# A nanobody against a PIN domain-containing protein

The starting design was a 124-residue nanobody (VHH), set against helices and adjoining loops of its target, a PIN domain-containing protein. Every structure and outcome here was computed by prediction, and none was measured in a binding experiment.

Target sequence, possibly a single domain of the protein: MSSKVVLDASALLCLLNDEPGADRVVDVLTRSVIGTANLAEVVSKLRERGLSLDEVREALGGLHLDVRPLSPAQALIIGDLRPSTKALGLSLGDRACLALAIDLQAQMFTTDGPLASADVGITITNVRPLA

Starting nanobody: QVQLVESGGGLVQPGGSLRLSCAASGFTFSDHPMNWVRQPPGKGLEWVSAINRSGSFAYYADSVEGRFTIIRDNDKKMVYLQMTSLKTEDTAVYYCARVQNGLPFVPSGWFDPEGQGTQVTVSS

Modelled complex:
Amino acid sequence: MSSKVVLDASALLCLLNDEPGADRVVDVLTRSVIGTANLAEVVSKLRERGLSLDEVREALGGLHLDVRPLSPAQALIIGDLRPSTKALGLSLGDRACLALAIDLQAQMFTTDGPLASADVGITITNVRPLA
Amino acid sequence: QVQLVESGGGLVQPGGSLRLSCAASGFTFSDHPMNWVRQPPGKGLEWVSAINRSGSFAYYADSVEGRFTIIRDNDKKMVYLQMTSLKTEDTAVYYCARVQNGLPFVPSGWFDPEGQGTQVTVSS
Repeated sequence: MSSKVVLDASALLCLLNDEPGADRVVDVLTRSVIGTANLAEVVSKLRERGLSLDEVREALGGLHLDVRPLSPAQALIIGDLRPSTKALGLSLGDRACLALAIDLQAQMFTTDGPLASADVGITITNVRPLA
Repeated sequence: QVQLVESGGGLVQPGGSLRLSCAASGFTFSDHPMNWVRQPPGKGLEWVSAINRSGSFAYYADSVEGRFTIIRDNDKKMVYLQMTSLKTEDTAVYYCARVQNGLPFVPSGWFDPEGQGTQVTVSS
């Protein structure tokens, strides 16, 4: 099993917004990985908040993220995940994050409860503290 | 009433070191990410550094990364800026600040300094 931790968009935004659970993301940041599809979701959210693209680059650049492109092999995994995850309502972006974690044999961090409950052969941690 | 009181500035030669302090009162200090910003002579505010609420993550402007360290003490309601390898370009009034409308770790965030600041002058 890889020591890497794959972050979905919600986990990275949790860090960037300093939300409850951010410290858990900080703890793994130097060994974390994010896929380009999930990075695009983060960029989208920051742009919606009014940051210019240059400001988004500054925010993300300071984190020194390990960014991985979506590969053709991962695209097959993403598609293959649809039948078993459809009932959970997982988006294309969610499945892209899962595919990267499966490919790397890495655990995954998220703030999304339904995603964290997926039984897809990897450990998924919801970093949000219990209420 | 919110108060942020900066101190520790002074005159120093290039290559020197200073440690700035910021004493906070009038708000729940541990609920806020904190920042250092500076105003060089004749210029607007420039973001320097940020630290998250717990103190576990710090972020720096490119111009100071590797030379400055931000630290907080939530029990004492203090923020510090340890400055080393100072350059003439670091000459400015330094303020600590809470970010009201921006990301705590984004250089372009909106800053609202509430104290008088502390003058740092780096010259031969």

Residues were numbered sequentially along each chain, without an antibody scheme. In the binder's second recognition loop, CDR2, R53 held target D18 through a salt bridge, hydrogen bonds and packing, while S56 hydrogen-bonded to target D23. Binder F57 lay on a hydrophobic patch of target V26, L29 and L63, and binder Y59 also met that last leucine. From CDR3, L103 rested against target R49 and S108 hydrogen-bonded to target E55. Each variant was made by scripted swaps in the best design so far, the incumbent.

Variant 1. P33V in CDR1 was combined with R53K and F57Y in CDR2. P33 had grazed target D18, R53 had bonded to it, and F57 had covered the hydrophobic patch. The variant came out behind the starting design in the prediction and could not be placed reliably on the target. Lysine offers fewer hydrogen-bonding options than arginine, and tyrosine brings a hydroxyl to a greasy site, but no single swap could be blamed.

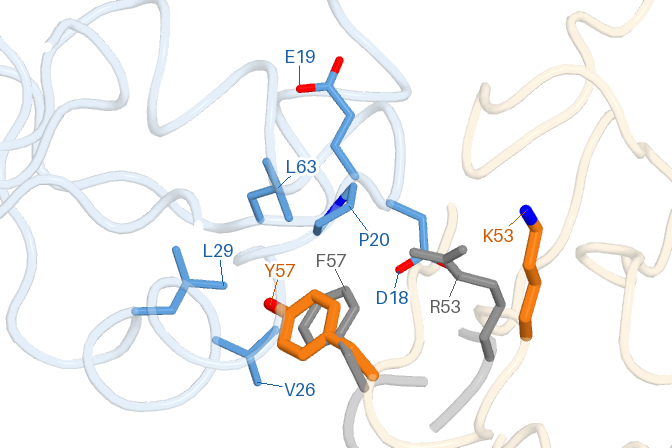
F57Y and R53K are shown near target D18, E19, P20, V26, L29 and L63, with old side chains gray, new ones orange and target residues blue. Throughout, dashed lines are the polar contacts of just the one model drawn; some don't hold up in repeat predictions, and the text doesn't count them.

Variant 2. The swaps were N52R in CDR2 and P104V and F111L in CDR3. N52 had only brushed target D18 and D23, P104 had skimmed target L16 and D18, and F111 had made no lasting contact. The predicted effect was positive, and this variant became the incumbent. R52 formed salt bridges with target D18 and D23 and packed against D18 and A22. V104 settled against target L16 and D18 and made a backbone-to-backbone hydrogen bond with L16, plausibly using the amide hydrogen that proline lacks. L111 stayed off the interface, and binder S108 lost its bond to target E55. The contacts pointed to positions 52 and 104 without separating their contributions.

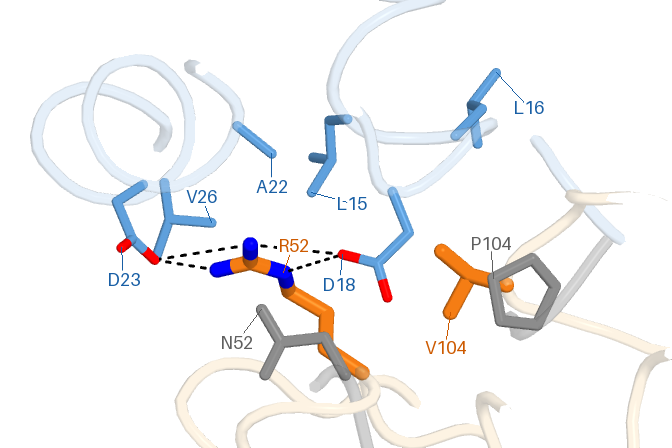
N52R and P104V are shown with target L15, L16, D18, A22, D23 and V26.

Variant 3. V104T put a hydroxyl in place of one methyl of the valine that lay against target L16 and D18. It came out behind the incumbent in the prediction. Threonine kept the backbone bond to target L16 but lost the packing. Since the two side chains are similar in shape, nonpolar character probably mattered here.

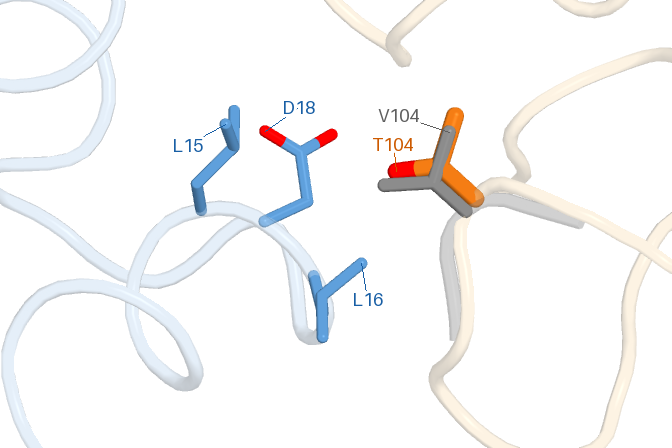
V104T is shown with target L15, L16 and D18.

Variant 4. G102H added a side chain to a CDR3 glycine that had lightly touched target L16, N17 and R49. The predicted effect was negative. Histidine only grazed target N17, and binder R52 stopped packing against target D18. The added bulk, or the loss of glycine's flexibility, may have shifted the loop.

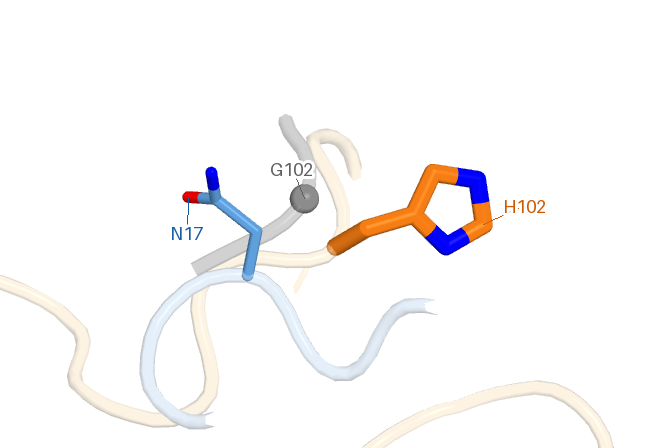
G102H is shown beside target N17.

Variant 5. P107R replaced a CDR3 proline that had rested on target L51 and E55. This variant fell far behind in the prediction, with no dependable binding arrangement. Although a glutamate lay nearby, a long, charged side chain was probably a poor match for the space beside the leucine.

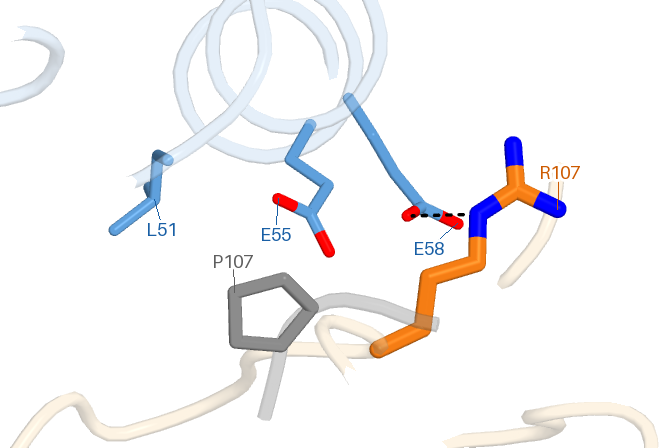
P107R is shown with target L51, E55 and E58.

Variant 6. R53Y exchanged the arginine bonded to target D18 for an aromatic residue. The predicted effect was strongly negative, and the binder's placement became uncertain. Tyrosine could not supply the salt bridge, and its rigid ring may also have fitted badly against this target loop.

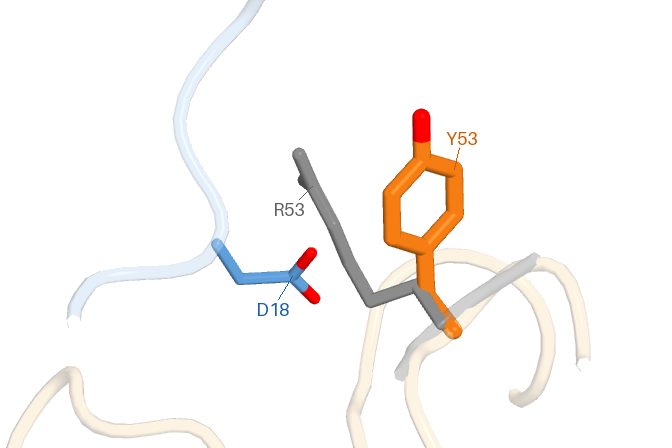
R53Y is shown beside target D18.

Variant 7. F105V shrank a CDR3 side chain that had leaned on target A59. The variant came out about level in the prediction, so the incumbent stayed. Valine still reached target A59, although binder Y59 lost contact with target G62. A smaller hydrophobic group apparently sufficed.

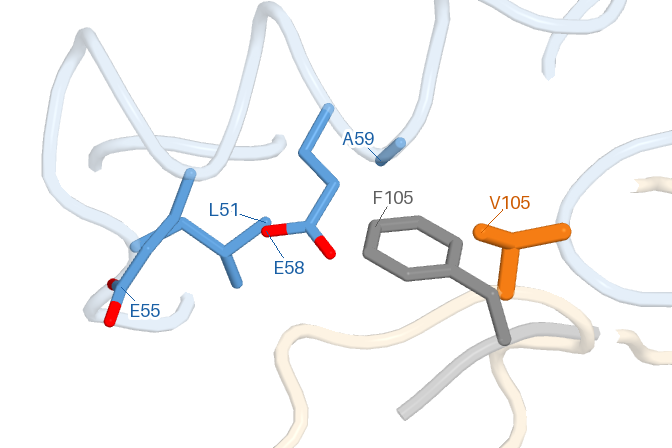
F105V is shown with target L51, E55, E58 and A59.

Variant 8. S54R, F57S and G109D were made together. S54 had barely reached target D23, F57 had covered target L15, V26, L29 and L63, and the G109 backbone had hydrogen-bonded to target E55. The prediction put this variant far behind and gave it no reliable position. Stripping the ring from the hydrophobic patch was one plausible cause, and placing an acid near target E55 was another, but neither was tested alone.

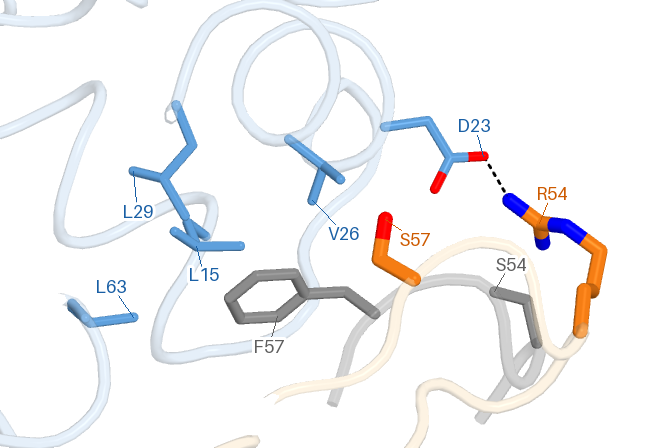
F57S and S54R are shown with target L15, D23, V26, L29 and L63.

Variant 9. R53I put a branched, nonpolar residue in place of the arginine paired with target D18. Its predicted effect was negative. Isoleucine kept the packing and the hydrogen bond from its own backbone, but lost the salt bridge and the bond to the target's backbone. That partial fit may explain why it cost less than tyrosine had.

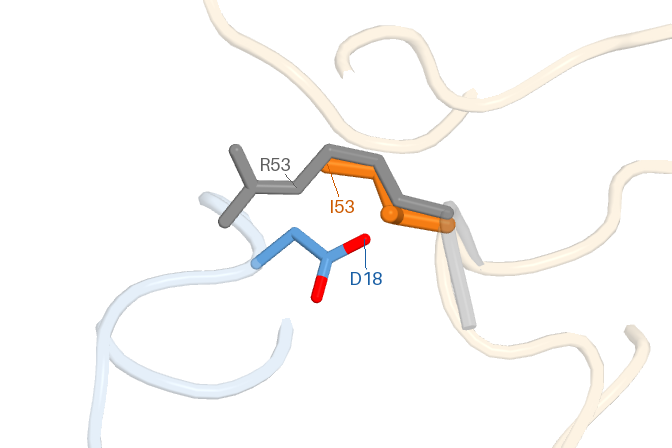
R53I is shown beside target D18.

Variant 10. This variant combined P33N, V104M and F105W. In the incumbent, P33 lay against target D18, V104 against target L16 and D18, and F105 against target A59. The predicted effect was roughly neutral, and the swaps were not kept. N33 hydrogen-bonded to target D18, and M104 retained the backbone bond while packing against target L15 and L16. W105 touched target L51 and A59 and hydrogen-bonded to target E58. Meanwhile, binder R52 lost its packing against target D18 and A22, and the binder's R53 backbone lost its bond to target D18. The gains and losses may have cancelled.

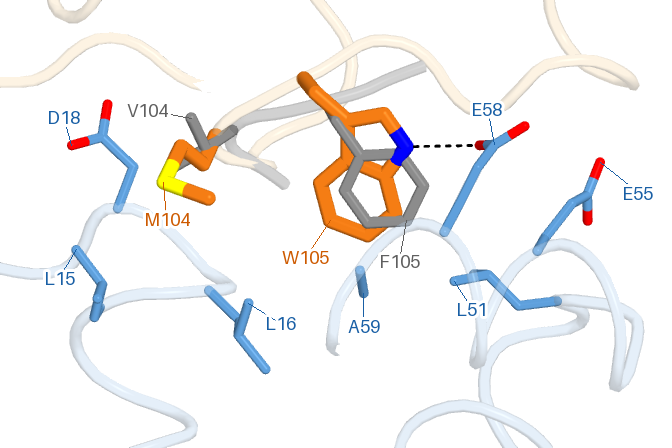
F105W and V104M are shown with target L15, L16, D18, L51, E55, E58 and A59.

Variant 11. P107I changed the proline that sat on target L51 and E55. It came out far ahead in the prediction and became the incumbent. Isoleucine itself packed only against target L51, but contacts shifted elsewhere. Binder Y59 and F105 both reached target L16, and the backbone of binder D62 bonded to target E58. Binder Y59 left target G62, and binder W110 left target G50. A hydrophobic residue free of proline's backbone constraint may have let the nanobody settle more favorably.

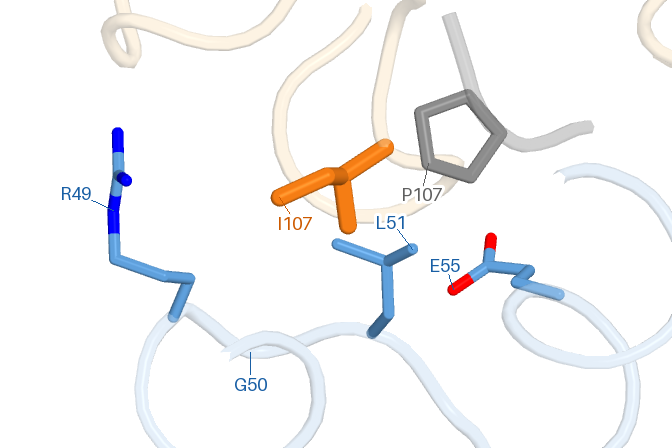
P107I is shown with target R49, G50, L51 and E55.

Variant 12. F29L altered a CDR1 residue with no consistent target contact. The prediction was essentially unchanged, and the incumbent stood. Leucine also stayed clear of the target, which probably explained the indifference.

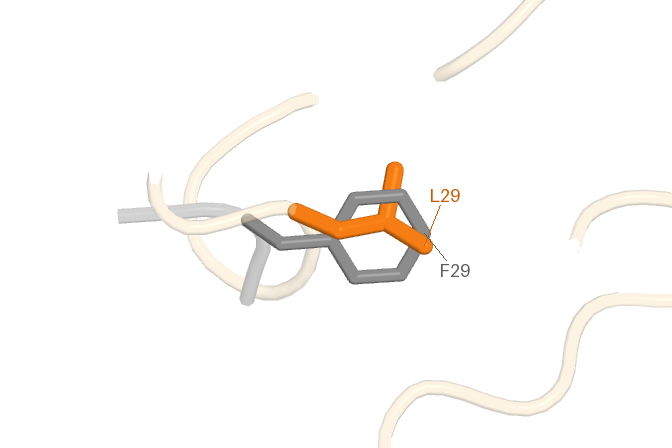
F29L is shown with no target residue close enough to draw.

Variant 13. W110E placed an acid in CDR3, where the tryptophan no longer had a steady contact with the target. The predicted effect was positive, making this the new incumbent. Glutamate made no steady contact either, so the contacts did not explain the gain.

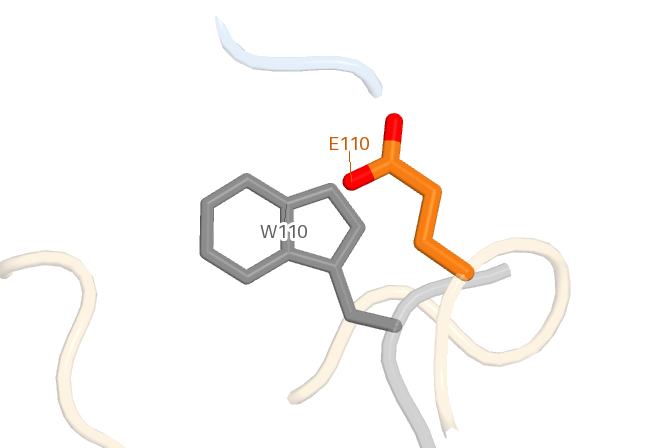
W110E is shown without target residues, as none lay close enough.

Variant 14. R52N restored the original asparagine where arginine had formed salt bridges with target D18 and D23. The reversion came out far behind in the prediction. Asparagine still packed against target D18, and binder S56 regained its bond to target D23, but the salt bridges were gone. This swap isolated position 52 and suggested that its positive charge was a major contributor to predicted binding.

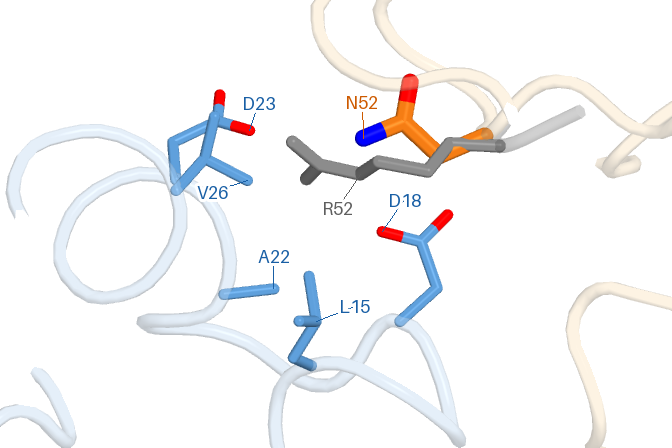
R52N is shown with target L15, D18, A22, D23 and V26.

Variant 15. The swaps were Y59K, N101Y and V104Y. Y59 had lain on target L16 and L63, the N101 backbone had bonded to target R49, and V104 had fitted against target L16 and D18. Their joint predicted effect was strongly negative, leaving no trustworthy model of the complex. A charge among the leucines or crowding by the new rings could have been responsible.

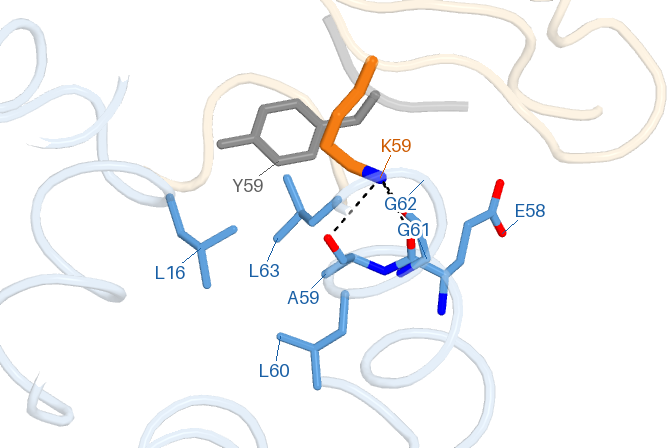
Y59K is shown with target L16, E58, A59, L60, G61, G62 and L63.

Variant 16. R52Q and R53N were combined with L103D. R52 had paired with target D18 and D23, R53 with target D18, and L103 had rested on target R49. The variant came out far behind in the prediction and could not be positioned with confidence. Losing both positive charges was a likely cause, given the earlier single swaps, while the part played by L103D remained unknown.

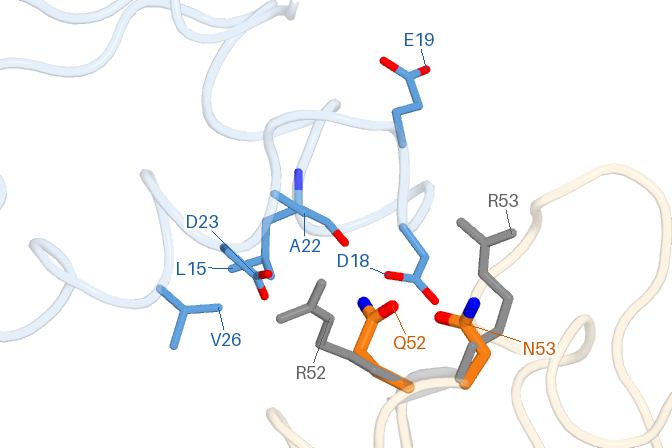
R52Q and R53N are shown laid onto the earlier design's pose, with target L15, D18, E19, A22, D23 and V26.

The best design overall was variant 13, carrying N52R, P104V, P107I, W110E and F111L. It came out far ahead of the starting design in the prediction, and its interface was modelled with confidence.

Final nanobody: QVQLVESGGGLVQPGGSLRLSCAASGFTFSDHPMNWVRQPPGKGLEWVSAIRRSGSFAYYADSVEGRFTIIRDNDKKMVYLQMTSLKTEDTAVYYCARVQNGLVFVISGELDPEGQGTQVTVSS

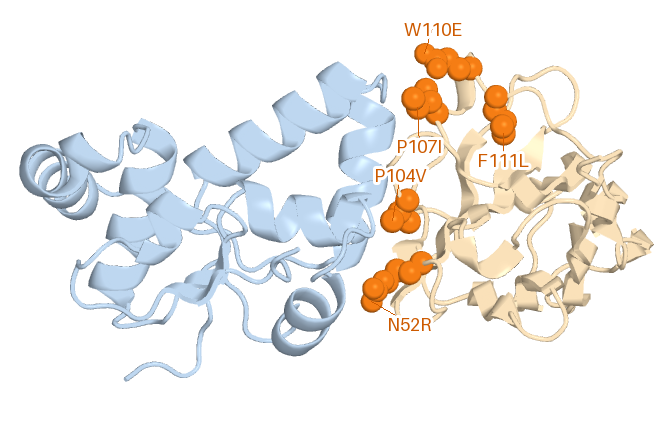
The whole final complex is shown with the target pale blue, the binder pale orange and the side chains that differ from the start as orange spheres.

Taken together, the predictions favored arginines at binder positions 52 and 53, facing the acidic site formed by target D18 and D23. In CDR3 they favored isoleucine at 107 against target G50 and L51, and a nonpolar residue such as valine at 104, able both to pack against target L16 and to bond to its backbone. Binder F57 and Y59 covered the hydrophobic surface of target L15, L16, V26, L29 and L63, and binder L103 lay along target R49, though these positions were only ever changed alongside others. Further contacts joined binder W47 and D62 to target E58, binder E65 to target H64, binder N101 to target R49, and binder S108 to target E55.

Binder positions 29 and 105 tolerated smaller hydrophobic residues, and glutamate was preferred to tryptophan at 110 for reasons that stayed unclear. The predictions argued against removing either arginine, putting threonine at 104, replacing the glycine at 102 with histidine, or placing arginine at 107. Less certainly, they also argued against polar or charged replacements for the rings at 57 and 59.